# Mutating a helical minibinder against ribonuclease VapC

Target, bacterial ribonuclease VapC: MIVADSNLIAYLLIPGDKSALADEVLLKDADWAVPLICRSEIRNILTLYMRHEGMSLAQARRTMEQAEVLWSSREFAVPSNDVLELTFHHNITAYDGEFVVLAKQLGVPFVTFDKPVRKAFPTLAITAEVFLNP

Starting binder, 76 residues: MSRRDRAISRREAIEEIAELKEAVAAVYEFYSSRIRRSGLSEGEKEKQIEILRELLRKVLDRQLKRILRRYRRALQ

The site centred on two helical stretches of the target, D23 to K28 and R62 to W71, together with L12 and the loop residues around A30 and S72 to R74. The binder laid two helices across this mixture of hydrophobic and charged side chains.

All structures and binding effects here came from computation, and none was measured. Each round mutated the template, meaning the best design so far, and was compared with it. Mutations always refer to binder residues.

## Along the two binder helices

Round 1 introduced A13→P, and the predicted effect was strongly negative. A13, in helix 1, had only grazed target L27, and the variant could not be placed reliably on the target. Proline lacks the backbone NH needed for a helical hydrogen bond, so a distorted helix probably mattered more than that faint contact.

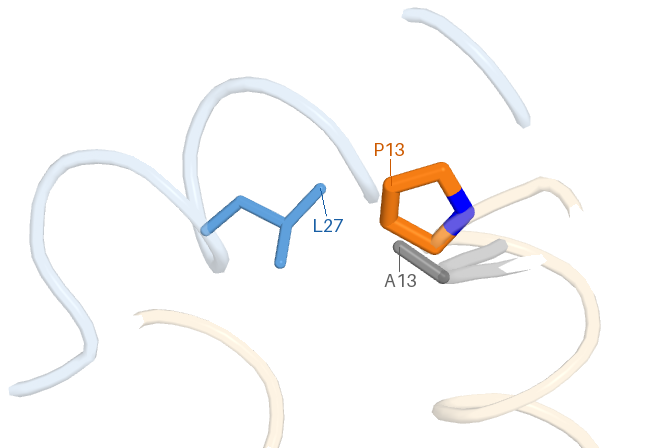
A13→P near target L27, overlaid on the template's pose, with the old side chain gray, the new one orange and target residues blue. Each close-up shows one of several predicted models, with close polar atoms joined by dashes; only those that persist from model to model count as bonds in the text.

In round 2, A25→I/E54→H/R57→N had a negative predicted effect. In the template, A25 rested against target Q66 and E54 made a backbone hydrogen bond to target S72. R57 lay along target L70, S72 and R74 and hydrogen-bonded to the backbone of target A30 and L70. No dependable pose emerged. Asparagine seemed too short to replace arginine's reach, though any of the mutations could have contributed.

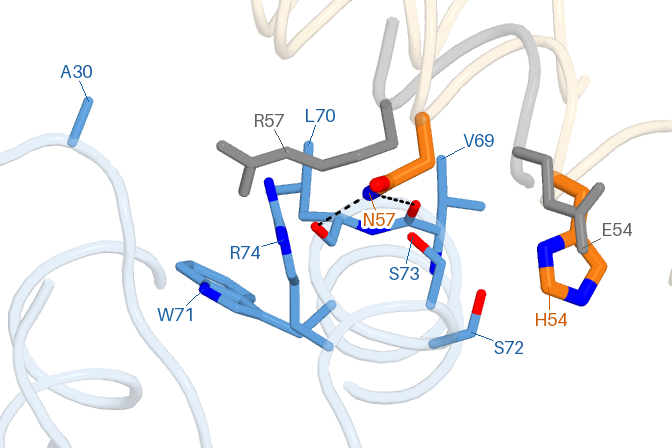
R57→N and E54→H beside target A30 and V69 to R74.

Round 3, A13→L/A26→S/L68→I, also came out negative in the prediction. The alanines had lightly brushed target L27 and R62, respectively, while L68 in helix 2 packed against target L27. The variant's placement was uncertain. Serine and isoleucine favor helices less than the residues they replaced, which offered one possible explanation.

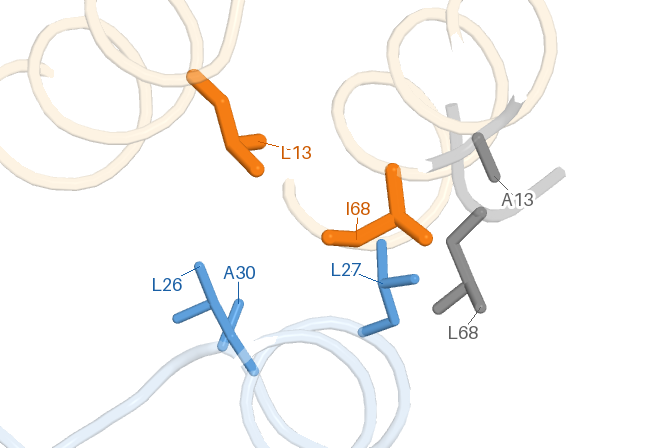
L68→I and A13→L near target L26, L27 and A30.

For E22→A/R57→L in round 4, the predicted effect was strongly negative. E22 had formed a salt bridge with target R62, which alanine cannot do, and leucine has no side-chain donors to replace R57's hydrogen bonds. Without a credible pose, the two losses could not be weighed separately.

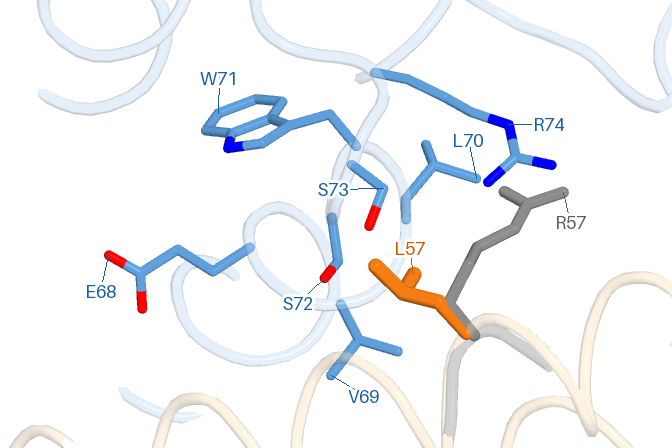
R57→L overlaid on the template's pose, beside target E68 to R74.

Round 5 brought R10→K/Y28→F and a positive predicted effect. K10 kept arginine's packing and salt bridge with target E24, and F28 lay on target E65 and V69 as tyrosine had. Dropping the hydroxyl may have suited the nonpolar surface there, but the unchanged contacts did not explain the gain. Both mutations entered the template.

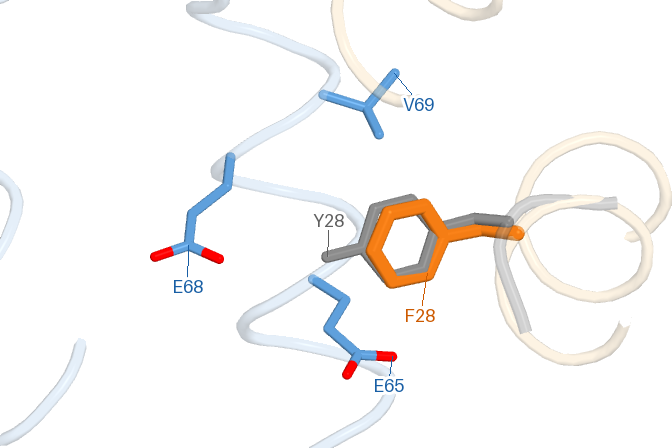
Y28→F against target E65, E68 and V69.

The predicted effect of E50→R/R57→L, in round 6, was strongly negative, and the template was kept. E50 had been at the fringe of target S72, whereas R57 held the backbone of target A30 and L70. Again no pose could be trusted. R57→L had now fared badly with different partners, making the lost arginine the likelier cause.

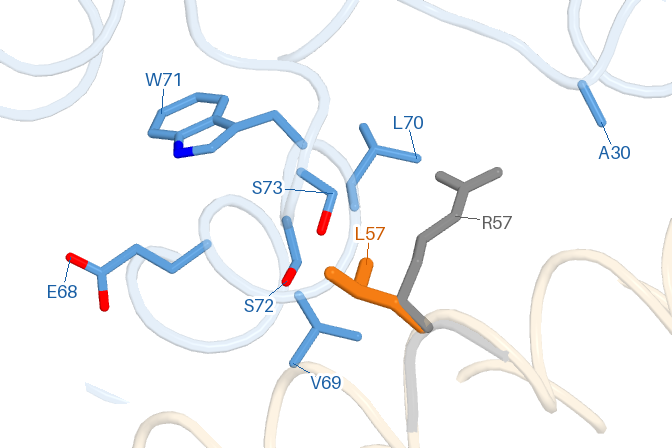
R57→L overlaid on the template's pose, near target A30 and E68 to S73.

## Around target R62 and L27

Round 7 made the single mutation E29→D, with a negative predicted effect. E29, in helix 1, had both packed against target R62 and paired with its charge. Aspartate kept the salt bridge but lost the packing, and its carboxylate sat near target E65. The shorter side chain probably cost surface contact while adding repulsion.

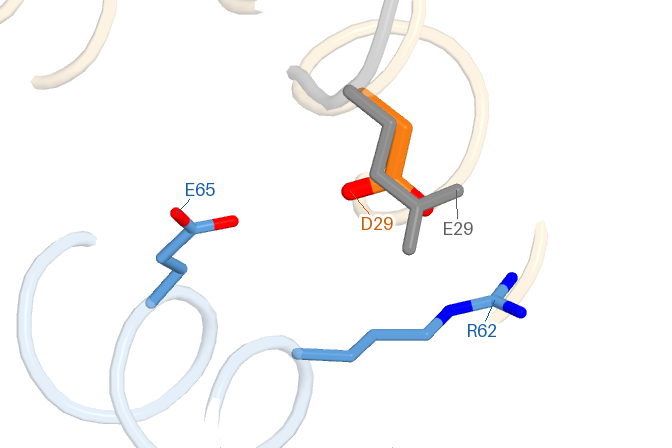
E29→D near target R62 and E65.

Round 8 changed only L68→H, and the predicted effect was strongly positive. Leucine had packed against target L27, whereas histidine hydrogen-bonded to that residue's backbone. Target L27 lies near the end of a helix, where carbonyls often lack partners, so a polar ring may have offered something leucine could not. H68 was carried forward.

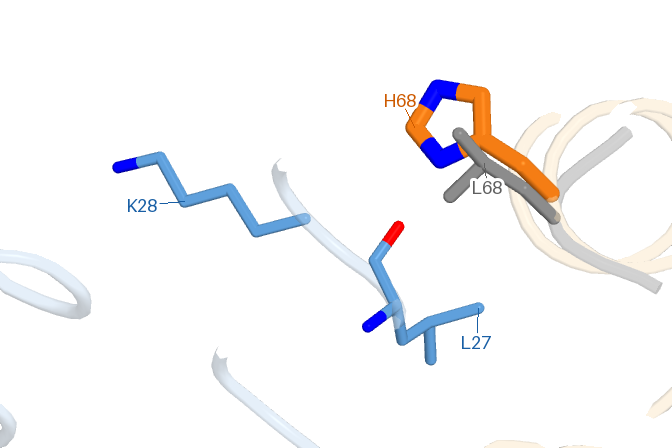
L68→H beside target L27 and K28.

With E29→M/E54→L/I67→V in round 9, the prediction was negative. M29 gave up the salt bridge and packing with target R62, leaving only a glancing contact. L54 skimmed target S72 and S73, and V67 stayed as marginal to target L27 as isoleucine had been. The lost charge pair was the clearest change, though it was not tested alone.

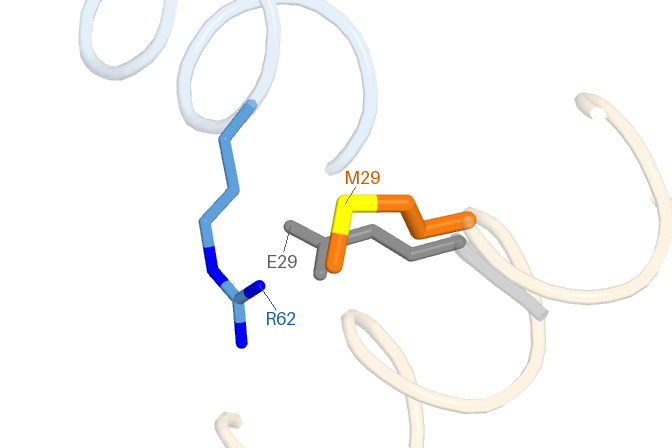
E29→M near target R62.

Round 10 combined I17→N/A25→L/D61→S, for a strongly negative predicted effect. I17 had covered target D23 and L27, A25 had met target Q66, and D61 had formed a salt bridge with target R74. The variant found no convincing position. A polar asparagine against target L27, or a bulky leucine in alanine's space, could each have disturbed the fit.

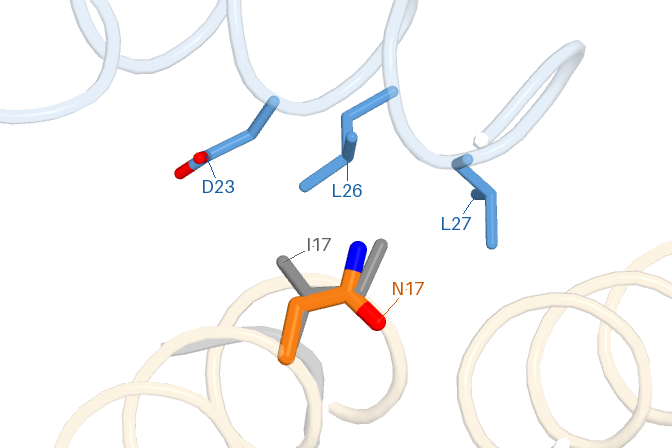
I17→N beside target D23, L26 and L27.

## The acidic patches and their neighbors

In round 11, R11→E/R53→K was predicted to be about neutral, and neither mutation was kept. Position 11 had no lasting contact with the target before or after. In helix 2, K53 reproduced arginine's packing on target E68 and V69 and its salt bridge to target E68, suggesting that either long, positive side chain could serve.

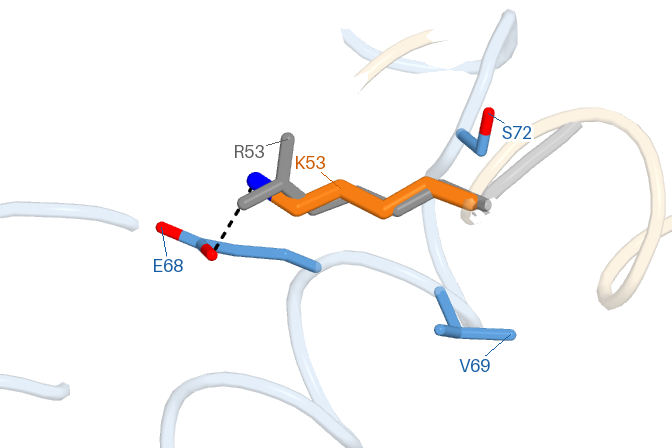
R53→K near target E68, V69 and S72.

A strongly negative predicted effect followed K21→R/A25→P/E29→D in round 12. R21 preserved lysine's packing and backbone hydrogen bond at target L12 and its salt bridge to target D23, and added a hydrogen bond involving the backbone at target Q66. Binder R57 gained packing on target V69, and P25 still met target Q66. However, D29 lost the salt bridge to target R62 and approached target E65. That mismatch and a proline within helix 1 plausibly outweighed the added contacts.

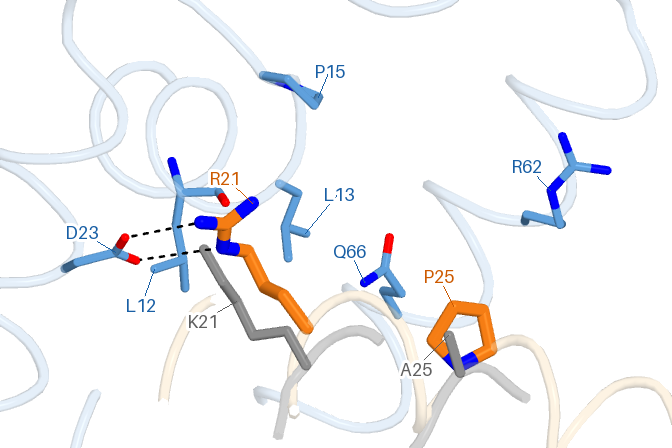
K21→R and A25→P among target L12, D23, R62 and Q66.

Round 13 tested A13→M/A25→T/F28→Y, and its predicted effect was strongly negative too. The template's A13 and A25 sat against target L27 and Q66, respectively, and F28 against target E65 and V69. No reliable complex was obtained. Tyrosine had been accommodated in the starting binder, so crowding at the alanine positions seemed the more likely problem.

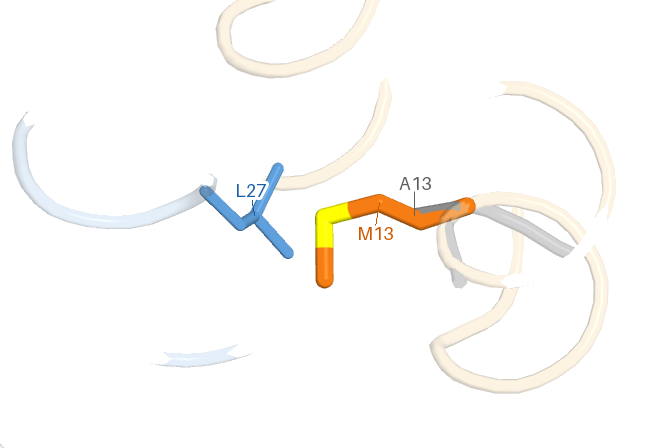
A13→M overlaid on the template's pose, next to target L27.

For round 14, E15→K/R53→K/D61→V, the predicted effect was positive. Position 15 remained out of contact, and K53 kept arginine's interactions with target E68 and V69. V61 exchanged aspartate's salt bridge to target R74 for packing on target A30.

Nearby, binder R57 gained a salt bridge to target D31 and packing on target V69, while losing its hydrogen bond to target A30 and its packing on target L70. Binder E54 regained its backbone hydrogen bond to target S72, and A13 drew away from target L27. Removing the acid at position 61 may have freed R57 to pair with the target, but no variant isolated this. All three mutations joined the template.

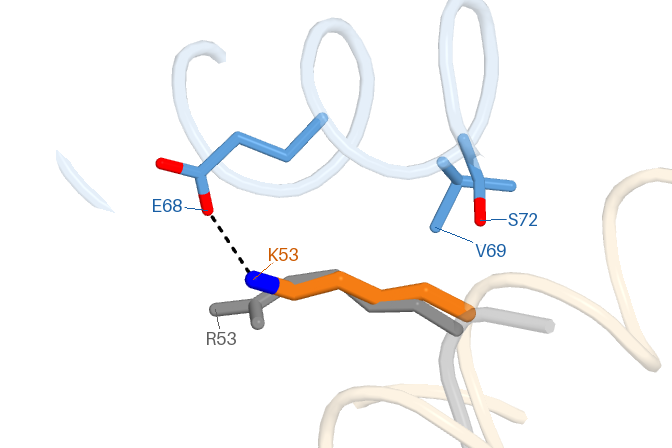
R53→K beside target E68, V69 and S72.

## Helix 2 and the edges of the site

Round 15, K53→R/L56→Y/Y71→F, gave a strongly negative predicted effect. R53 retained lysine's contacts and added a salt bridge to target E65. Y56 only skirted target V69, as leucine had, and F71 packed on target L27 like the tyrosine before it. These contacts did not account for the drop.

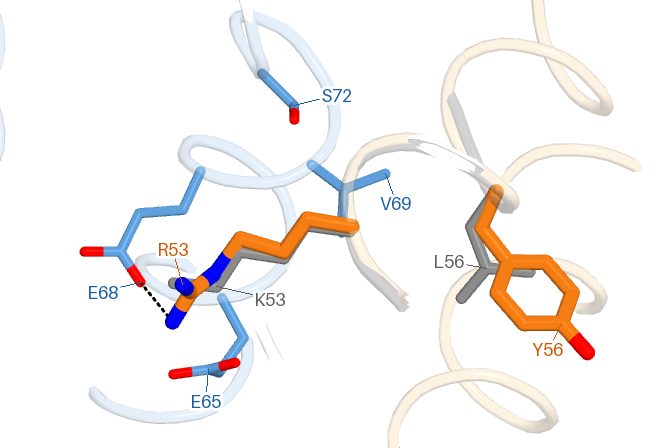
K53→R and L56→Y near target E65, E68, V69 and S72.

The prediction for E29→D/K53→R/R57→F in round 16 was strongly negative. By then E29 was only lightly touching target R62, and K53 was paired with target E68. R57 had its salt bridge to target D31 and hydrogen bonds to the backbone of target L70 and S72, none of which a phenylalanine side chain can make. The pose was unresolved, consistent with the other variants lacking R57.

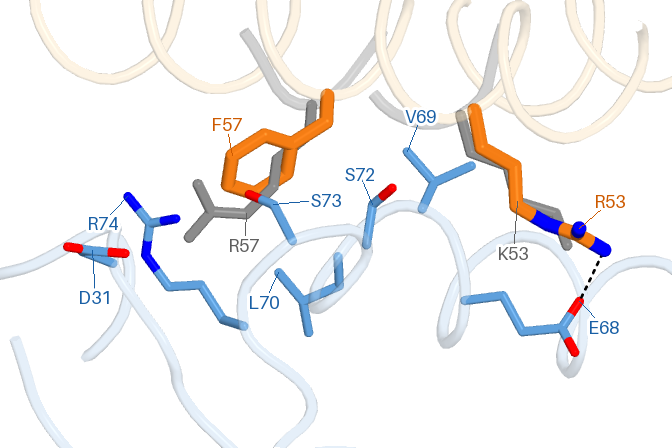
R57→F and K53→R near target D31, E68 to L70 and S72 to R74.

Round 17 made A74→G alone, and the predicted effect was negligible. Neither residue held a contact with the target, and so near the end of helix 2, glycine's flexibility probably cost little. The template kept alanine.

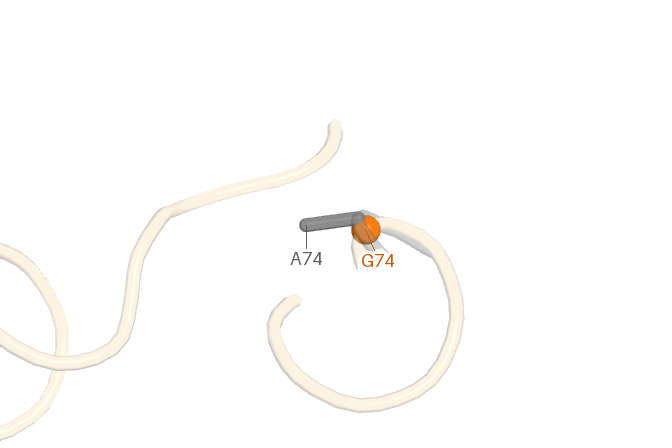
A74→G, with no target residue close enough to be drawn.

In round 18, I14→L/E22→Q/L64→A had a positive predicted effect. L14 packed on target D23 and E24 as isoleucine had, and position 22 had no stable contact in either form. A64 only brushed target L26, L27 and A30, where leucine had packed on target L26 and A30. Elsewhere, binder A13, K21 and R57 gained packing on target L27, L26 and L70, respectively. The smaller residue may have let the helices settle closer, though the credit could not be divided. This variant became the template.

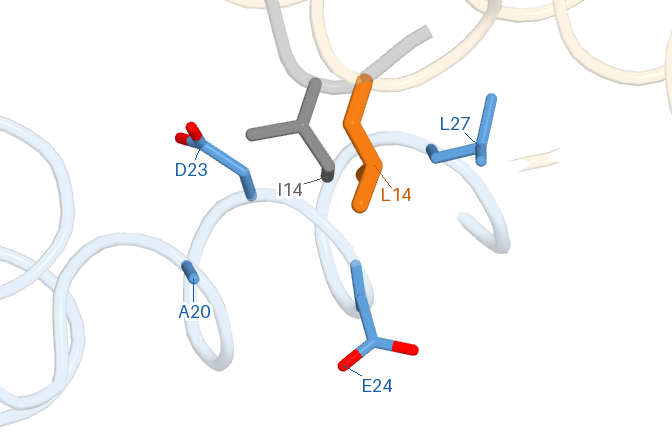
I14→L near target A20, D23, E24 and L27.

Round 19 paired R70→N/A74→G, with essentially no predicted effect. Both positions lay late in helix 2 and lacked persistent target contacts before and after, so the template was retained.

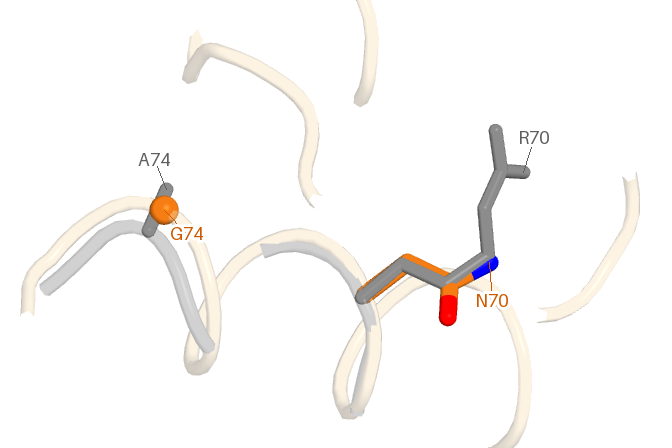
R70→N and A74→G, with no target residue near enough to be shown.

## The whole interface

The best design was the round 18 variant: MSRRDRAISKREALKEIAELKQAVAAVFEFYSSRIRRSGLSEGEKEKQIEILKELLRKVLVRQAKRIHRRYRRALQ

It carried R10→K/I14→L/E15→K/E22→Q/Y28→F/R53→K/D61→V/L64→A/L68→H. Its predicted binding was far better than that of the starting binder, and its interface was modelled with confidence.

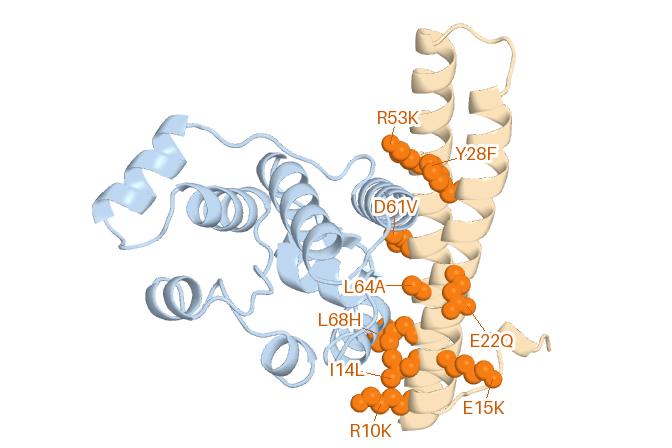
The final complex, with the target pale blue, the binder pale orange and side chains that differ from the start as orange spheres.

The predictions favored long, positive side chains opposite the target's acids. Binder K10, K21, R36, K53 and R57 paired with target E24, D23, E65, E68 and D31, respectively. R57 also lay along target V69, L70, S72 and R74 and hydrogen-bonded to the backbone of target S72. Every variant replacing it lost a reliable pose, although each carried other mutations.

Around target L27, the predictions favored a largely hydrophobic cover from binder A13, I17, I67 and Y71, with histidine at position 68. That histidine gave the only gain traced to a single mutation. It first hydrogen-bonded to the target backbone and, in the final model, packed against target L27 and K28. Binder L14 on target D23 and E24, F28 on target E65 and V69, and V61 on target A30 extended the packing, with a small A64 alongside.

The predictions disfavored proline within helix 1 and aspartate at binder position 29, near target E65. Less certainly, since those mutations came in groups, they disfavored anything larger than alanine at binder positions 13 and 25, which sat closely against target L27 and Q66.